# A minibinder for an actinomycete PI3K/PI4K catalytic domain protein

The target was a PI3K/PI4K catalytic domain-containing protein from Actinomycetota, possibly just one domain of it. Its binding site consisted mostly of loops, with a short helical stretch.

Target: MTAPTPPFSRELDLLANGELGIVAQLVESSNIGFVLDATCGEEYGWAVYKPETGERPLHDFPPGLHAREEAAFLLSGYLGWRIVPPTVTRYDGPFGVGSLQWYVENDGMHYFPLLETRPDLHEQFRRMAVFDILTNNTDRKSGHVLLDADDHVWGIDHGLCFSAGPKLRTVIWDFAGEEIDGSLLAAVEPLMREVPDDVAALLDAEEVEALRRRASRLVRLPYFPHPRSHYHYPWPLI

Starting binder, 69 residues: MLLTFTSKEEALVYMRWLLRNKEKGMITVYDGKTGKELSIDELKQIIKEVEDDPNFDPKSMSMDVEFID

This is the structural model for those sequences.
């Protein structure tokens, strides 16, 4: 028996070890971000870099939102869901420590029009809704849902995840009341007992325990929840 | 909550979101200028009129949304 190639091994090697150059600054949002190129020999790719020094102070999140981006990637990989593009922490970025995430080429679509026109993608949206519940995502805007040329749905912008207290804000409520598929619950079930060490290392102890408890609640009550008020949406929604 | 729009495309995305949630019984929708509660059929008609209007001014419209407990 040969060991399989780890998922994203080329991308992760480039992100972790590549020489970085600034391509562009992202001009939108309160947090500063960049597109970088990463090169290693003949290997090349684009990545989104979010330095810690570019974070806006928030009362509900400590500094280091980049660690939460990496935790979301690691959790997505643990679940086998491929929701989050490959993401690492780099300490030697152009503006210091930050997250470096593989750039997803996409056509500029977002959750709302895709939901309406592409019913074949709805199972991927259900999976992302469960991921948002598990991560206690406070900012799943419609524009944080990307579609690539292979019809794979990616989630981005997980810096505001994993807070211990319930703060879920997502646009993905269209499956409320449905029973969650057994294959999704089977992937979640191990988290009831133990959060993976690499995810846990990026979070505080209270946040690790809260993740475990959210997993347990999903398995015990296996239905998509309903939003209760406008406070459960990440305004503005797009 | 008052919704306003910066483009025709944005207005249609939001109005279709409003329609879906009103059909599910999750929200009540009001015309933002008059305060009139809009029925499902009225919202559908407004969406069709906007779709068919190449000169729609997104600033001419606003919607007020209330979530049902």
């Amino acid at each position: 028996m040969t060991a399989p190639t780890p998922p994203f091994s080329r991308e992760l090697d480039l992100l972790a070890n590549g020489e970085l150059g600034i391509v562009a600054q992202l001009v939108e949002s309160s947090n500063i971000g960049f597109v970088l190129d990463a090169t290693c020999g003949e290997e090349y790719g684009w990545a989104v870099y979010k330095p810690e020094t570019g974070e806006r102070p928030l009362h509900d999140f400590p500094p280091g939102l980049h660690a939460r981006e990496e935790a979301a990637f690691l959790l997505s990989g643990y679940l086998g869901w491929r929701i989050v593009p490959p993401t690492v922490t780099r300490y030697d970025g152009p503006f210091g420590v930050g997250s470096l995430q593989w750039y997803v080429e996409n056509d500029g679509m977002h959750y709302f029009p895709l939901l309406e026109t592409r019913p074949d993608l709805h199972e991927q949206f259900r999976r992302m809704a469960v991921f948002d519940i598990l991560t206690n995502n406070t900012d799943r805007k419609s524009g944080h849902v990307l579609l690539d040329a292979d019809d794979h749905v990616w989630g981005i912008d997980h810096g505001l995840c994993f807070s211990a207290g319930p703060k879920l804000r997502t646009v993905i409520w269209d499956f409320a009341g449905e029973e969650i598929d057994g294959s999704l619950l089977a992937a979640v079930e191990p988290l009831m007992r133990e959060v993976p060490d690499d995810v846990a290392a990026l979070l505080d102890a209270e946040e690790v325990e809260a993740l475990r408890r959210r997993a347990s609640r999903l398995v015990r009550l296996p239905y998509f929840p309903h939003p209760r008020s406008h406070y459960h949406y990440p305004w503005p929604l797009i | 909550m008052l919704l306003t729009f910066t483009s025709k495309e944005e207005a249609l995305v939001y109005m279709r979101w409003l329609l879906r949630n009103k059909e599910k019984g999750m929200i009540t929708v009001y015309d933002g200028k008059t305060g009139k509660e809009l029925s499902i059929d009225e919202l559908k008609q407004i969406i069709k009129e906007v779709e068919d209007d190449p000169n729609f001014d997104p600033k001419s419209m606003s919607m007020d949304v209330e979530f049902i407990d």

The binder's first helix faced target residues Phe112, Glu116, Asp174 and Leu237, while two strands lay by the target's His230 and Trp235. All structures and changes in binding here came from prediction, with nothing measured. Each round mutated the best design so far, the incumbent.

## The first helix and its flanks

Round 1 made E9Y, and predicted binding was stronger. Glu9, in the binder's first helix, had no lasting partner, whereas tyrosine hydrogen-bonded to the target's His110. Its longer reach probably put an idle position to use. This became the incumbent.

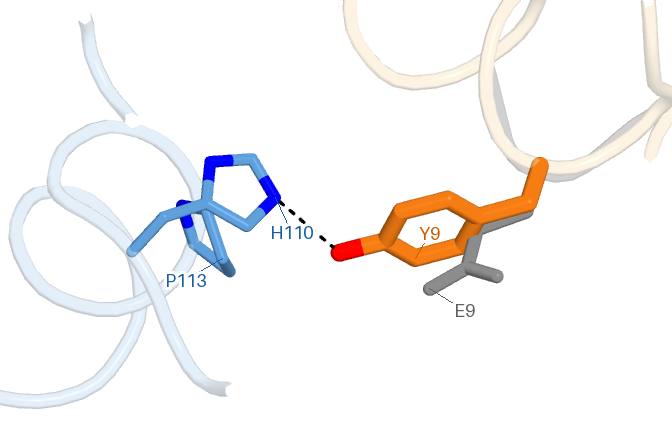
E9Y beside target His110 and Pro113, with the old side chain gray, the new one orange and target residues blue. Here and below, any dashes link polar atoms that lie close in one sampled model; the text counts only contacts that most of the models share.

Round 2 combined L3M and Y9L, giving what was expected to be a much weaker binder. Leu3, in the first strand, had rested on the target's Trp235, and leucine could not replace Tyr9's hydrogen bond. With no reliable pose, neither mutation could be singled out, and both were dropped.

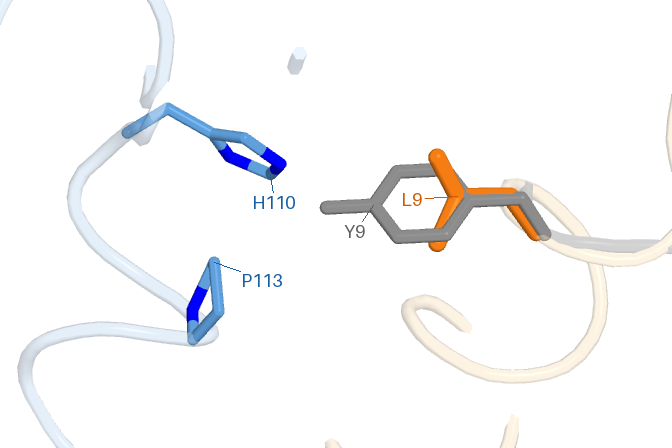
Y9L, laid onto the earlier pose, near target His110 and Pro113.

In round 3, R20Y with M26A was computed to be highly unfavorable, and the binder could not be placed with confidence. Its helical Arg20 had lain against the target's Leu115 and formed salt bridges with Glu116 and Asp174, while Met26, in a loop, had touched the target's Pro227. The discarded pair removed both a charge and a hydrophobic side chain.

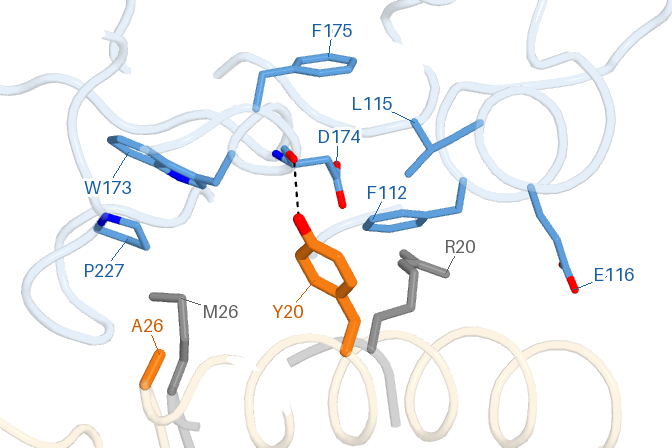
R20Y and M26A with target residues including Leu115, Glu116, Asp174 and Pro227.

Round 4 paired R20Y with K24Y. Predicted binding was again far weaker, with no dependable pose. The binder's Lys24 had offered the target's Asp174 a salt bridge and a backbone hydrogen bond, so this acidic patch lost two positive partners. The incumbent stood.

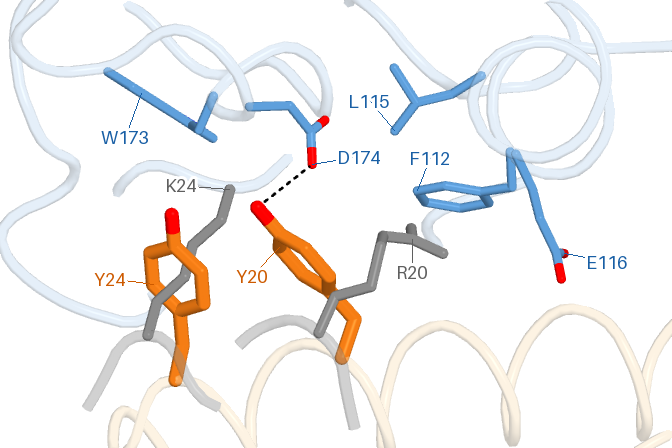
R20Y and K24Y with target residues including Glu116 and Asp174.

## The loop and the third strand

Round 5 brought M26W and V65I, which together were expected to help. Where methionine had reached only the target's Pro227, tryptophan also met Trp173, Ala176 and His226. In the third strand, isoleucine reached the target's Trp235, which valine had not steadily touched. Either gain in buried surface may have outweighed the loss of Lys24's backbone hydrogen bond. Both mutations were carried forward.

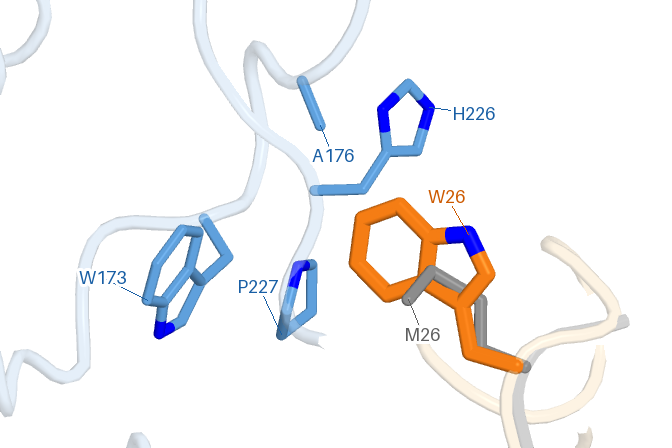
M26W among target Trp173, Ala176, His226 and Pro227.

With R16H and F67P in round 6, the binder was predicted to bind much more weakly. Arg16, in the helix, had leaned on the target's Glu116, which histidine only grazed. Phe67, in the third strand, had covered the target's Ser229, His230 and Tyr233; proline kept only His230 and may also have distorted the strand. Neither was kept.

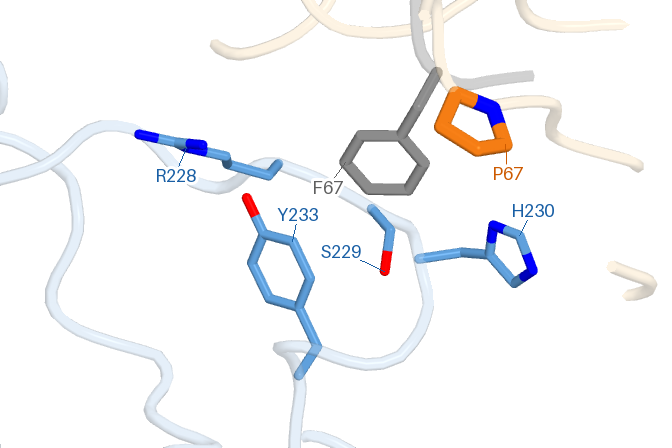
F67P beside target Arg228, Ser229, His230 and Tyr233.

Round 7 tried D69N, and predicted binding hardly changed. The binder's terminal aspartate had no stable contact, and asparagine merely brushed the target's Arg228, apparently too peripheral to matter. Asp69 stayed.

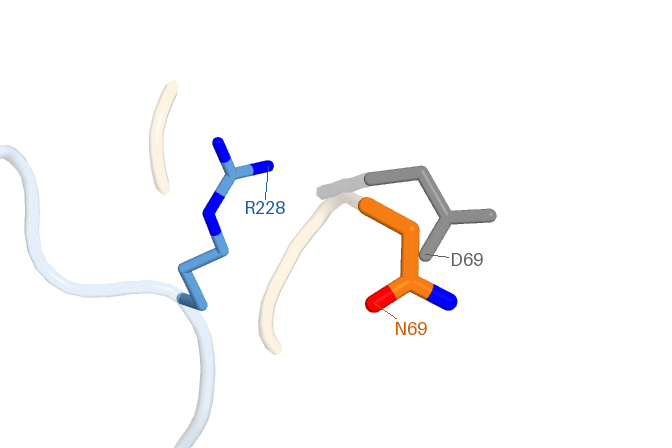
D69N near target Arg228.

Round 8, Y9V with I65W, was computed to be roughly neutral and was not adopted. Valine gave up the hydrogen bond to the target's His110, while tryptophan added His230 to the Trp235 contact. The binder's Lys24 regained its backbone hydrogen bond, and Phe67 traded His230 for Pro227 and Arg228. Gains and losses may have cancelled.

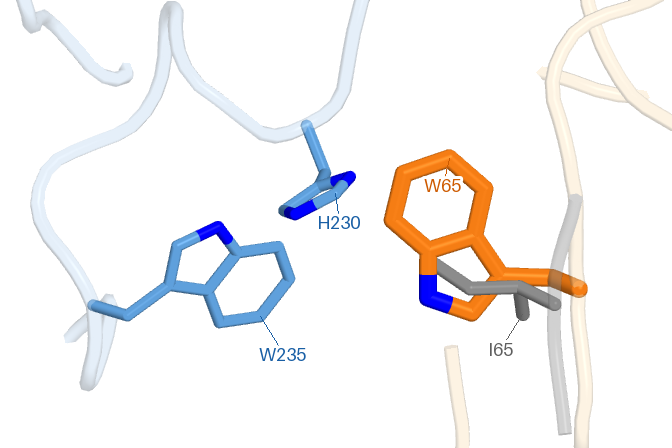
I65W against target His230 and Trp235.

## The hydrophobic middle

V13M, in round 9, left predicted binding about the same. The helical valine already touched the target's His110, Phe112 and Ile238. Methionine added Pro113 without evident benefit, so valine remained.

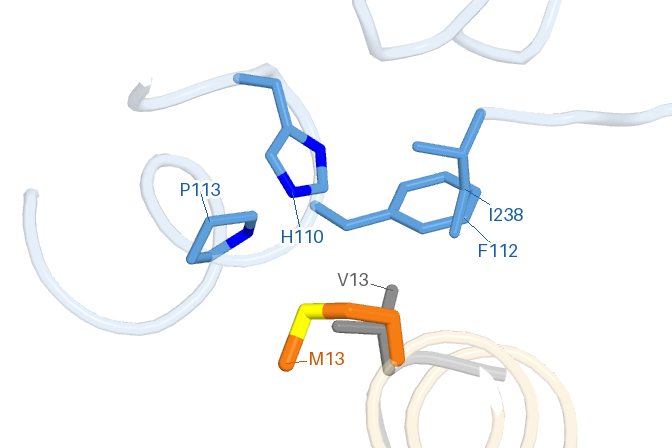
V13M with target His110, Phe112, Pro113 and Ile238.

Round 10 joined M1S and F67T, which were expected to hurt badly. Serine lost the first strand's contacts from Met1 to the target's His230 and Trp235, and threonine retained only His230. The pose shifted: the helix found new contacts with Pro113, His230 and Trp235, but Tyr9 and Val13 left His110, and Arg16 left Glu116. Small polar groups probably could not brace the strands against this aromatic surface. The pair was rejected.

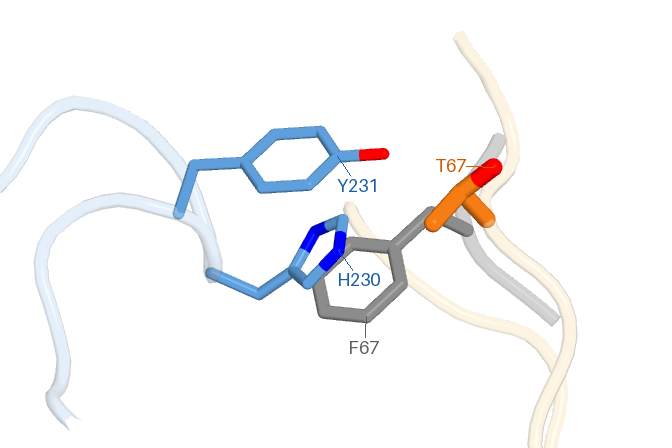
F67T near target His230 and Tyr231, with the old binder laid onto the new pose.

For W17F with I46K in round 11, predicted binding was essentially unchanged. The helical Trp17 had nestled among the target's Phe112, Tyr233, Trp235 and Leu237, and phenylalanine kept all but Trp235, suggesting a smaller ring could serve. Position 46, in the second helix, had no persistent target contact either way. The incumbent held.

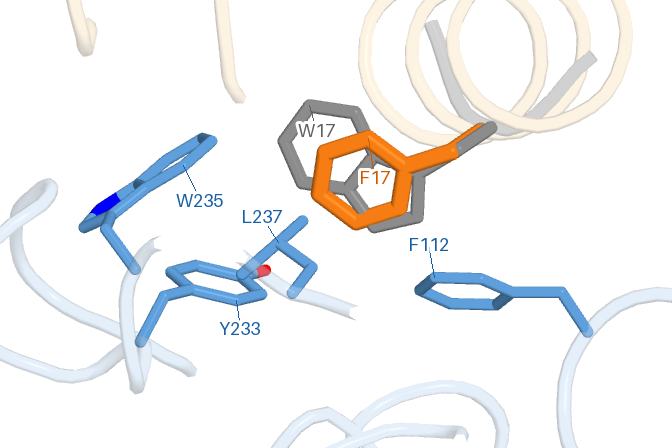
W17F among target Phe112, Tyr233, Trp235 and Leu237.

## Along the helix and the neighboring strands

Round 12 introduced N21T and K24R, and the result was expected to be a stronger binder. Threonine, like asparagine, only skimmed the target's Tyr233. Lys24 had been making little contact with Asp174, whereas arginine hydrogen-bonded to the target backbone at Asp174 and Ala176. Its branched guanidinium group was the likelier explanation, although it was not tested alone. Both joined the incumbent.

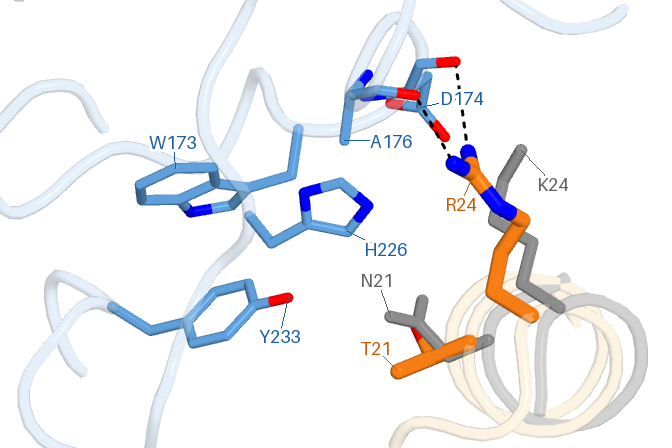
K24R and N21T with target residues including Asp174, Ala176 and Tyr233.

Round 13 made L3F, with little effect on predicted binding. Both side chains sat on the target's Trp235. The binder's Val13 lost His110 and Ile238, and Tyr14 lost its hydrogen bond to Leu237; the contacts did not explain why this cost so little. Leucine stayed.

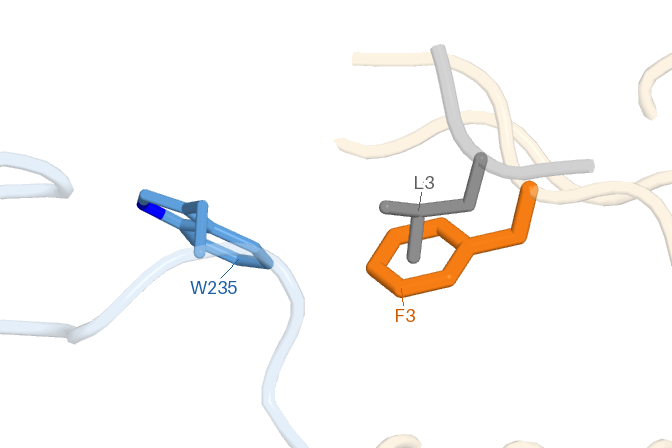
L3F against target Trp235.

In round 14, Y14R with F67Y was computed to be strongly unfavorable and was set aside. The helical Tyr14 had touched the target's Leu237 and Ile238 and hydrogen-bonded to the Leu237 backbone; arginine kept only Ile238. Tyr67 preserved phenylalanine's contacts and added a hydrogen bond to the target's Tyr233, so suspicion fell on position 14.

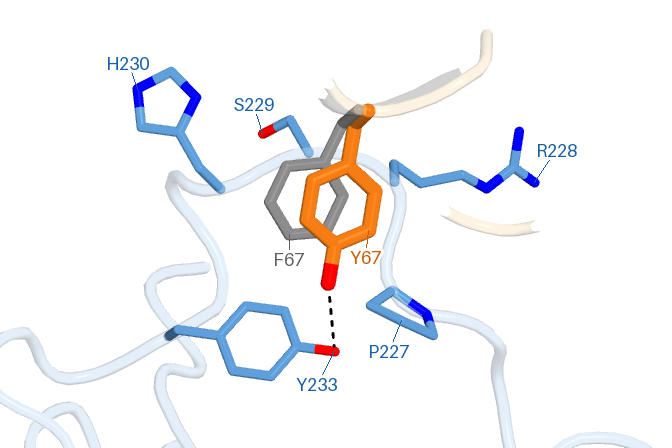
F67Y with target residues including Ser229, His230 and Tyr233.

Round 15 tested Y14R alone, and predicted binding was far weaker. Arginine again held only the target's Ile238, while the binder's Leu3 came off Trp235 and Val13 off His110 and Ile238. A flexible, charged chain seemed a poor substitute for a ring on this nonpolar surface. Tyr14 was retained.

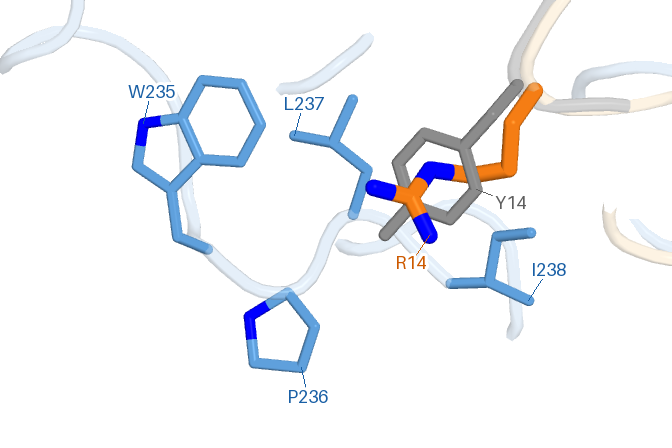
Y14R near target Trp235, Pro236, Leu237 and Ile238.

Round 16 combined W17R and F67V, yielding a design predicted to bind far more weakly, with no trustworthy pose. Both aromatic partners of the target's Tyr233 were gone. Burying a charge near Phe112 and Leu237 could have been costly, as could shrinking position 67. Neither mutation survived.

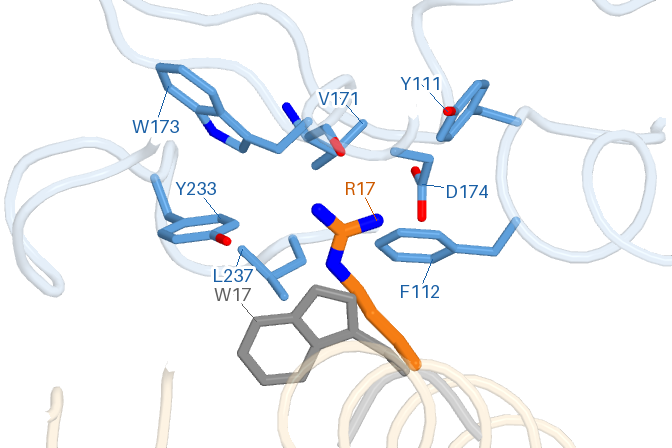
W17R, laid onto the earlier pose, with target residues including Phe112, Tyr233 and Leu237.

Round 17 made R20Y alone, which was expected to hurt severely. No convincing pose emerged, and tyrosine could not form Arg20's salt bridges to the target's Glu116 and Asp174. That lost charge might also have accounted for rounds 3 and 4. Arginine stayed.

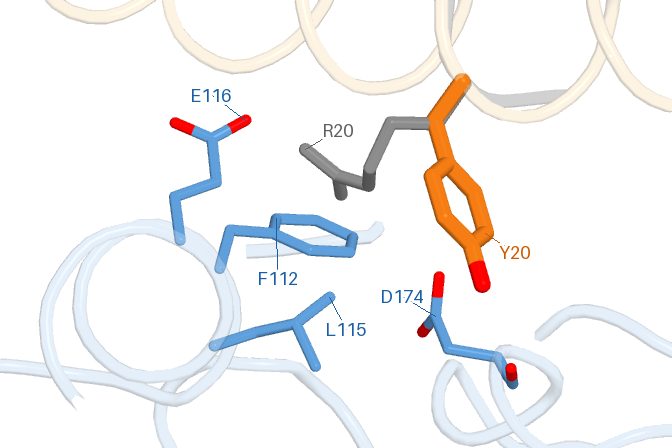
R20Y, laid onto the earlier pose, with target Phe112, Leu115, Glu116 and Asp174.

## The whole interface

The best design came from round 12 and carried E9Y, N21T, K24R, M26W and V65I. It was predicted to bind far more tightly than the starting binder, with a confidently modelled interface.

Final binder: MLLTFTSKYEALVYMRWLLRTKERGWITVYDGKTGKELSIDELKQIIKEVEDDPNFDPKSMSMDIEFID

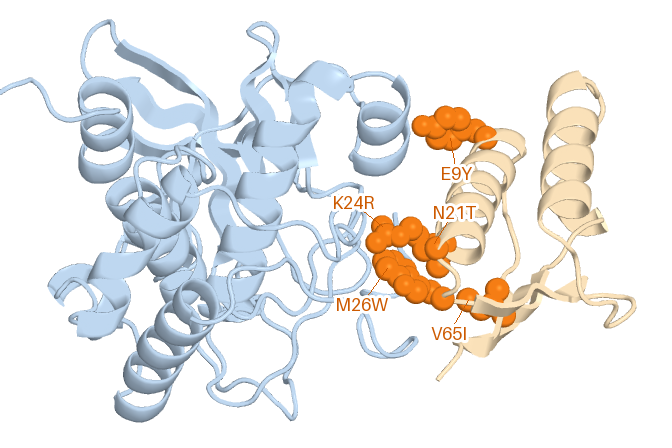
The final complex, with the target pale blue, the binder pale orange and the changed side chains as orange spheres.

The predictions favored a hydrophobic center with polar anchors beside it. The clearest preferences, each isolated by a single mutation, were binder Arg20 between the target's Glu116 and Asp174, Tyr14 on Leu237 and Ile238, and Tyr9, rather than glutamate, reaching His110. With less certain individual credit, they favored Arg24 on the backbone of Asp174 and Ala176, Trp26 by Trp173 and Pro227, rings at positions 17 and 67 around Tyr233, and hydrophobic side chains at 1, 3 and 65 over Trp235.

Extra bulk at binder positions 3 and 13 brought no predicted gain. The changes to avoid were removing the charge at 20, putting arginine at 14 and, probably, putting charged or small side chains in place of the rings at 17 and 67.